Substitutions in a nanobody against an Okeania metallopeptidase domain

The target was a peptidase metallopeptidase domain-containing protein from Okeania, and the sequence used may represent one domain of it.

Target sequence: MFALLAIKNIFHPLFTLPSFVIMYDILTGLALSPNATYGYDNSITPQLQALFNNTFNYIENRTYLDFQQVDYNTAEIKISIDSNTPYLGYAYFPGDRPINSDIFLSDELLYVENQYLQQYVISHEVVHAIGLNHTVRQDSVVSEVIDLNSLNLFPTAFDLWAIETNYLISQF

Starting nanobody (VHH): QLQLVESGGGLVQAGGSLRLSCTASGSTRIMGWFRQGPGKEREFVAVIGLGDGFTYYVDSVKGRFTISRDNAKNTLYLQMNSLKSEDTAVYYCAAISESNPDKSYWGKGTRVTVSS

Predicted starting complex, target first:
Amino acid sequence: MFALLAIKNIFHPLFTLPSFVIMYDILTGLALSPNATYGYDNSITPQLQALFNNTFNYIENRTYLDFQQVDYNTAEIKISIDSNTPYLGYAYFPGDRPINSDIFLSDELLYVENQYLQQYVISHEVVHAIGLNHTVRQDSVVSEVIDLNSLNLFPTAFDLWAIETNYLISQF
Amino acid sequence: QLQLVESGGGLVQAGGSLRLSCTASGSTRIMGWFRQGPGKEREFVAVIGLGDGFTYYVDSVKGRFTISRDNAKNTLYLQMNSLKSEDTAVYYCAAISESNPDKSYWGKGTRVTVSS
Repeated sequence: MFALLAIKNIFHPLFTLPSFVIMYDILTGLALSPNATYGYDNSITPQLQALFNNTFNYIENRTYLDFQQVDYNTAEIKISIDSNTPYLGYAYFPGDRPINSDIFLSDELLYVENQYLQQYVISHEVVHAIGLNHTVRQDSVVSEVIDLNSLNLFPTAFDLWAIETNYLISQF
Repeated sequence: QLQLVESGGGLVQAGGSLRLSCTASGSTRIMGWFRQGPGKEREFVAVIGLGDGFTYYVDSVKGRFTISRDNAKNTLYLQMNSLKSEDTAVYYCAAISESNPDKSYWGKGTRVTVSS
């Protein structure tokens, strides 16, 4: 349970499927293809788009991923607002699901004046959309333990390693 | 094109040890071991990162297998101790190239047979 930010993937919490969700380690084996596409719907402001672009650029310069912005309706990663979520954001893992790798932000995030918190939430959900689960490690943007005084605004060295390891695992 | 050549496979009795090696022809950023047992799908075994030294193991080999790398020789190792019959498999070396990181590269594999 996180103390301030309720960011969950759509798969059940750790405690509801004990043997089935043994993969609470950061690696899911579900990964994006190297040339991934993303797109924003009209609800995502230019300011929020800039924060997403910061994260996408950071990752593509340091991993196997190359992100290309396309129209929302054709994008693999569809980014939009969900006005009915208790979370600041959430995302789906890659896969064959109807909403695979999609990212949803809360409209509450639009009113957050702390740009560092906005950047953190966006990086957290992008990393989920790439296929990384939560971890108990504090040196990760998808840590279950959140310290508002020491937010990781971008994927850490551990996260970047995990992104590439997850891809290697997914090739089987 | 990055080439990966595995060696060190063989026949060993349960409880025994083997050390696998994989030599890469070029620079890599991540290397790892995968395996495929008889009639089974391929599965992840262990990976190690260049420079950062992060390692990750499948649960079934934790405490028994140790992955390591000699950067000067571009060689990946897998020390396999306390071997069990379920460790019988073809072991594959895999890597992500530093110069072409959007592709993964695979060796031809080396066979490990653990007899009871």

The site centered on a helical stretch of the target from A157 to Q171. It offered nonpolar side chains such as F158, W161, L168 and I169 alongside acidic E164 and polar T165, with loop residues including L27, P34, Y64 and F172 nearby. Numbering is sequential along each chain and follows no antibody convention. Every structure and outcome here came from computation, and none from an assay. Each round was compared with the working design, the best variant up to that point.

1. The substitution F54R replaced a binder phenylalanine that lay against target A157, F158 and W161. Predicted affinity decreased sharply, and the starting design was kept. The variant could not be placed reliably on the target, probably because a flexible, charged side chain was a poor match for this nonpolar patch.

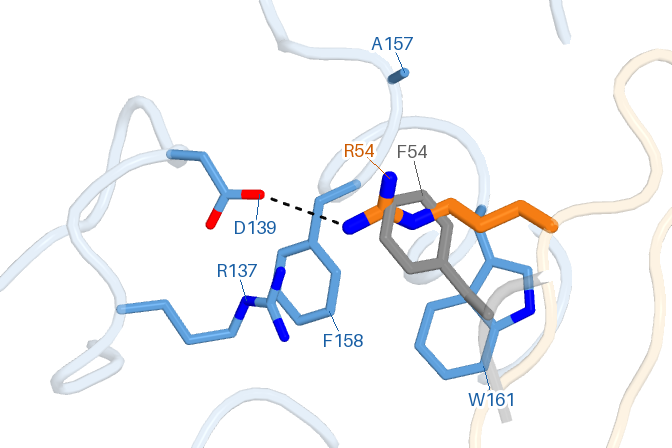
F54R is shown with the old side chain in gray, the new one in orange, and target R137, D139, A157, F158 and W161 in blue. Here and below, any dashes link polar atoms that lie close in one sampled model; the text follows the consensus of the predictions, so the two can differ.

2. G49L added a branched side chain where the binder's glycine had only grazed target W161. The calculation strongly disfavored it, and glycine stayed. No dependable pose emerged. A glycine with little contact can still occupy a tight space, and leucine may have crowded the target helix.

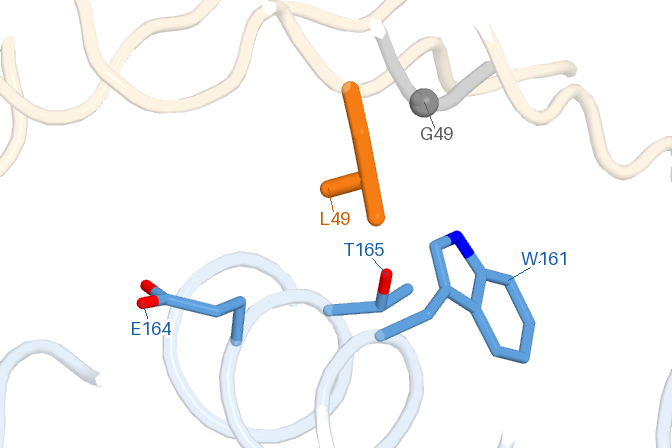
G49L is shown beside target W161, E164 and T165.

3. D52Y put an aromatic ring in place of a binder aspartate that made marginal contact with target W161. Predicted affinity was essentially unchanged, and the substitution was not adopted. The tyrosine rested against target A157, but this added contact brought no evident benefit.

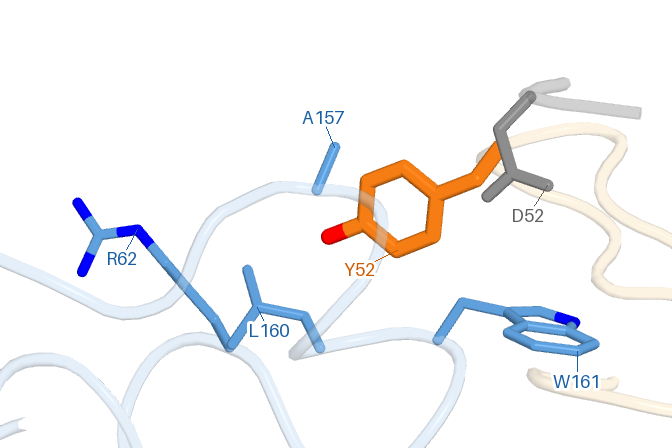
D52Y appears with target R62, A157, L160 and W161.

4. D52V exchanged the same aspartate, at the fringe of target W161, for a small hydrophobic residue. The variant performed about as well as the working design in silico, so D52 remained. Valine only brushed target A157 and W161. Similar results for three such different side chains suggested a peripheral position.

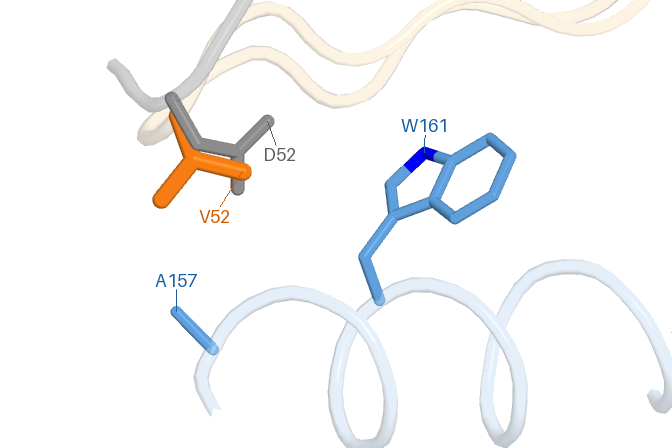
D52V is drawn near target A157 and W161.

5. R29K and F54L were made together. Binder R29 had formed a salt bridge with target E164, while F54 had covered target A157, F158 and W161. The pair was inferior by the score and was dropped. Its placement was uncertain. Lysine preserved charge and leucine preserved hydrophobicity, so side-chain shape may have mattered at either position or both.

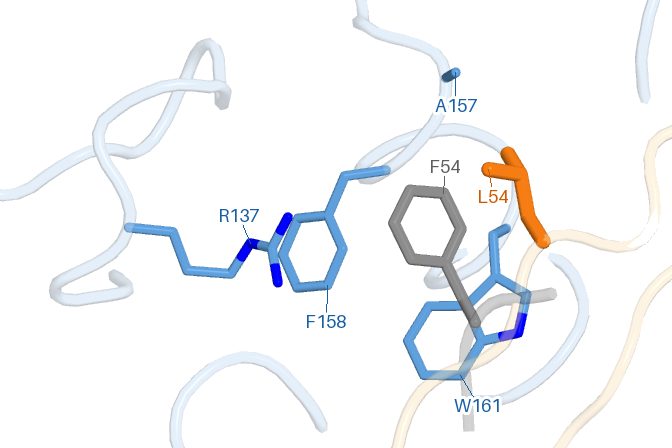
F54L is shown with target R137, A157, F158 and W161.

6. V47I lengthened by one carbon a binder valine that touched target T165. Predicted affinity increased, and I47 entered the working design. Isoleucine kept the T165 contact and also reached target I169, likely filling a little spare room against the helix while preserving valine's branched, nonpolar character.

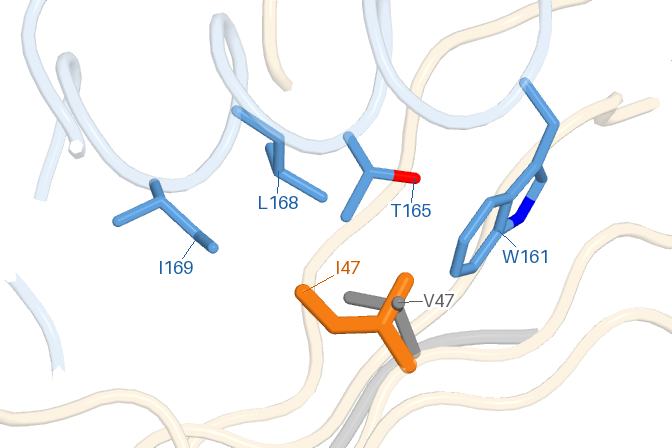
V47I appears beside target W161, T165, L168 and I169.

7. Y56E replaced a binder tyrosine that, in the new working design, leaned on target L27 and W161. This variant underperformed badly in silico and was set aside. With no trustworthy pose, the cause could only be inferred: a carboxylate is costly to remove from water and would offer little to these hydrophobic neighbors.

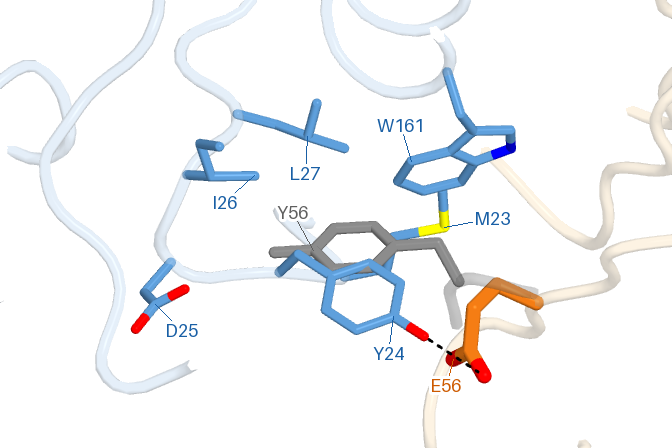
Y56E is shown with target M23 through L27 and W161.

8. G49Q introduced a long polar side chain at the binder glycine that lightly touched target W161. Predicted affinity fell steeply, and the working design stood. The complex could not be modelled with confidence. Since nonpolar leucine and polar glutamine both fared poorly, lack of room seemed a likelier cause than polarity.

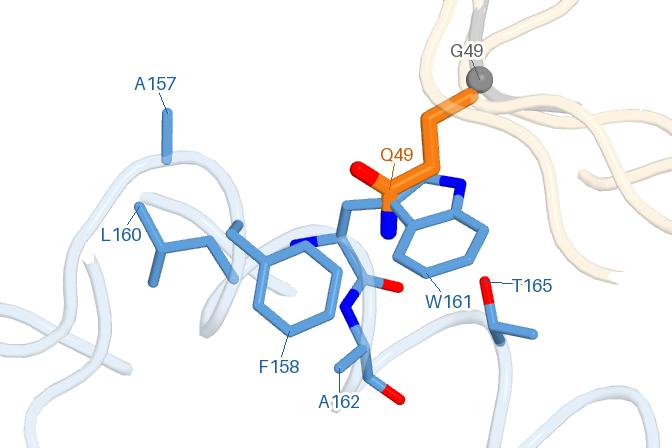
The G49Q variant is laid onto the earlier design's pose, near target A157, F158, W161 and T165.

9. F54G and P101E removed the binder ring facing target A157, F158 and W161 and put an acid in place of a proline touching target Y64. The combination was far inferior by the score and was discarded. No reliable arrangement was found. Lost aromatic packing was a plausible cause, though the proline change could also have contributed.

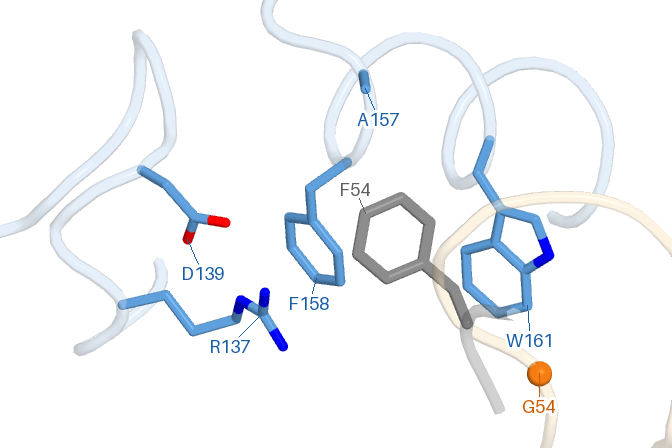
F54G is drawn with target R137, D139, A157, F158 and W161.

10. F54G was next paired with D102S. Binder F54 had met target A157, F158 and W161, while D102 had touched target P34 and shared a backbone hydrogen bond with target Y167. The calculation heavily disfavored the pair, and neither was kept. The pose was unresolved. The missing ring may again have been responsible, but the effect of D102S could not be separated.

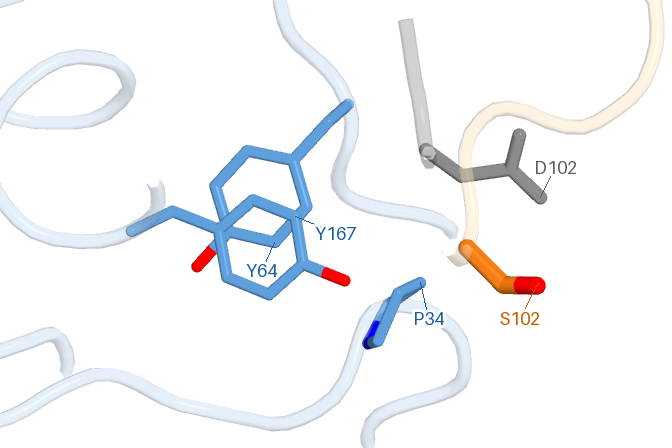
D102S appears with target P34, Y64 and Y167.

11. R29F swapped the binder arginine that lay against target E164, and formed a salt bridge with it, for phenylalanine. A large decrease in predicted affinity followed, so arginine was retained. Although the new contacts could not be established, a neutral ring cannot form an ion pair, which suggested that the salt bridge mattered.

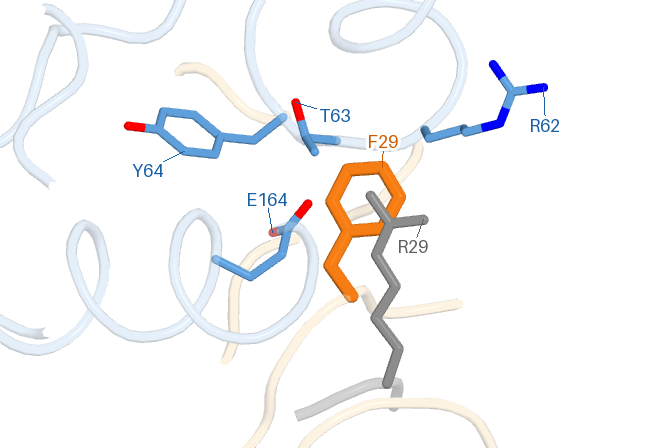
R29F is shown near target R62, T63, Y64 and E164.

12. F54W and Y56W enlarged two binder aromatics, the first touching target A157, F158 and W161 and the second target L27 and W161. The variant underperformed by a wide margin in silico and was not carried forward. The nanobody shifted: its W56 took over the patch F54 had occupied, while its W54 met target R62 and L160 and hydrogen-bonded to the R62 backbone. Binder R29 gained contacts with target Y64 but lost its salt bridge, and binder F34 left target F172. Together, the larger rings perhaps did not fit the original arrangement.

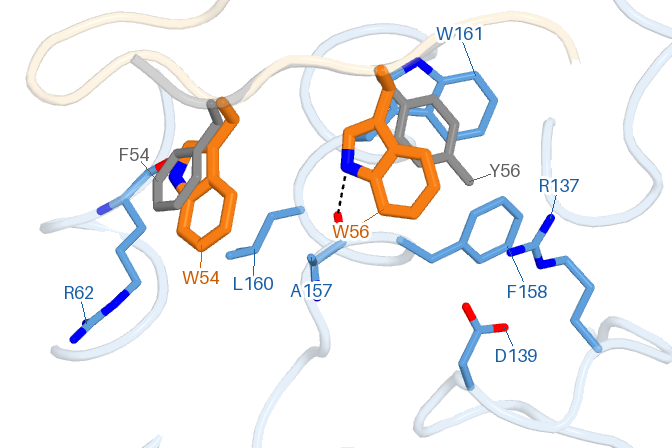
F54W and Y56W are shown with the old binder laid onto the new pose, near target R62, A157, F158, L160 and W161.

13. F54S placed a small polar residue where the binder's ring had contacted target A157, F158 and W161. Predicted affinity dropped greatly, and F54 stayed. No credible pose resulted. Like round 1, this round isolated the position, and it suggested that losing the ring was costly even without an added charge.

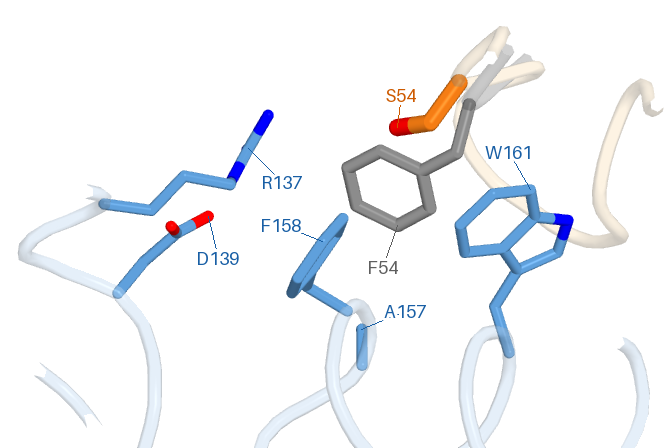
The F54S variant is laid onto the earlier design's pose, beside target A157, F158 and W161.

14. I48E and I96R put charges in place of two binder isoleucines. I48 had scarcely reached target W161, whereas I96 had rested on target E164 and L168. The pair was strongly disfavored by the calculation and was dropped. Its position on the target was unclear. Glutamate may have disturbed the nanobody's own core, or arginine may have spoiled packing against L168.

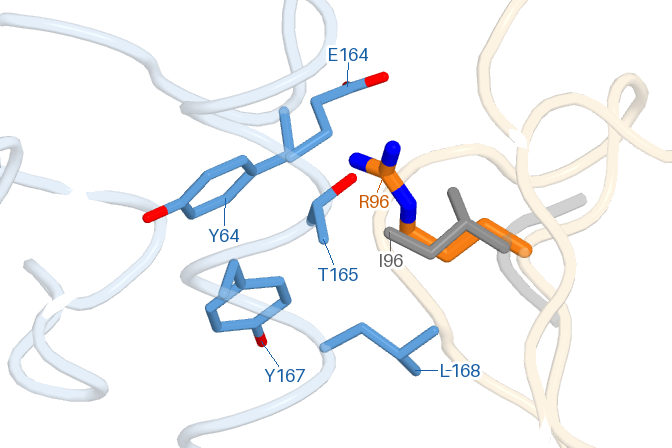
I96R is shown with the variant laid onto the earlier design's pose, near target E164, Y167 and L168.

15. S104P replaced a binder serine that touched target Q171. The variant was superior by the score, and P104 joined I47 in the working design. Proline maintained the Q171 contact and added target Y167 and L168. Its nonpolar ring probably suited those side chains, and it may also have stiffened the binder's loop.

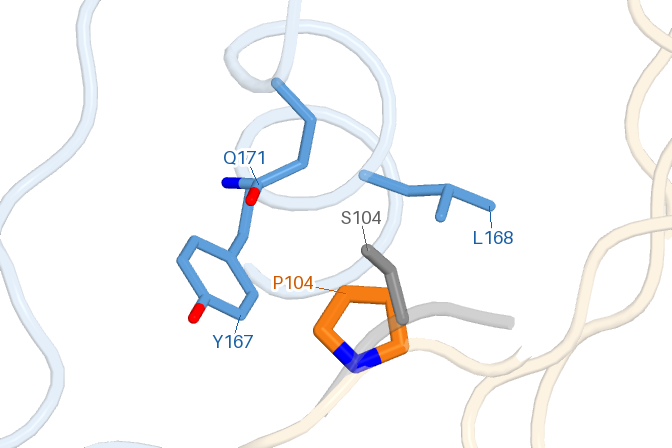
S104P is drawn with target Y167, L168 and Q171.

16. I30N and Y56I were introduced together. Binder I30 had contacted target W161, E164 and T165, while Y56 had touched target D25, L27, W161 and I169 and hydrogen-bonded to D25. The pair outperformed the working design in silico, and both were kept. N30 formed hydrogen bonds with target T165 and the W161 backbone. I56 gave up target D25 and I169, retained L27 and W161, and gained Y24. Well-placed polar bonds, compact hydrophobic packing or both could explain the gain, as neither substitution was tested alone.

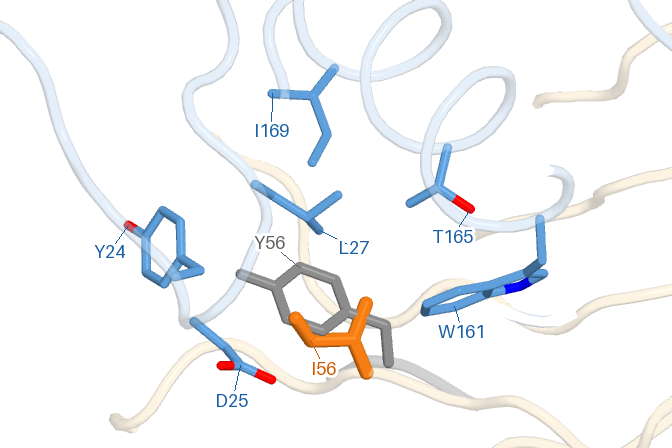
Y56I appears among target Y24, D25, L27, W161 and I169.

The best design overall carried I30N, V47I, Y56I and S104P. Its predicted affinity was far higher than that of the starting nanobody, and its interface was modelled with confidence.

Final sequence: QLQLVESGGGLVQAGGSLRLSCTASGSTRNMGWFRQGPGKEREFVAIIGLGDGFTIYVDSVKGRFTISRDNAKNTLYLQMNSLKSEDTAVYYCAAISESNPDKPYWGKGTRVTVSS

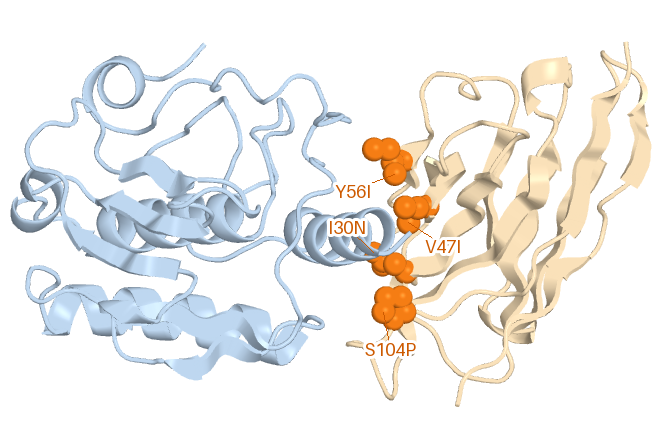
The whole final complex is shown with the target in pale blue, the binder in pale orange, and side chains that differ from the start as orange spheres.

Against this target, the predictions favored a close hydrophobic fit along the helix, supported by a few polar bonds. They preferred phenylalanine at binder position 54, against target A157, F158 and W161, and arginine at 29, opposite target E164. Modest nonpolar additions helped: isoleucine at 47 reached target I169, and proline at 104 reached target Y167 and L168. A hydrogen-bonding asparagine at 30 and an aliphatic isoleucine at 56 were favored as a pair. Binder F34, F44 and I96 supplied further packing around target L168, I169 and F172, though none was varied alone, and position 52 tolerated both replacements tried.

The predictions argued against bulk at binder G49, an acid at 56, an aromatic ring at 29, charges at both 48 and 96, and tryptophans at both 54 and 56. Every variant that gave up binder F54 was disfavored.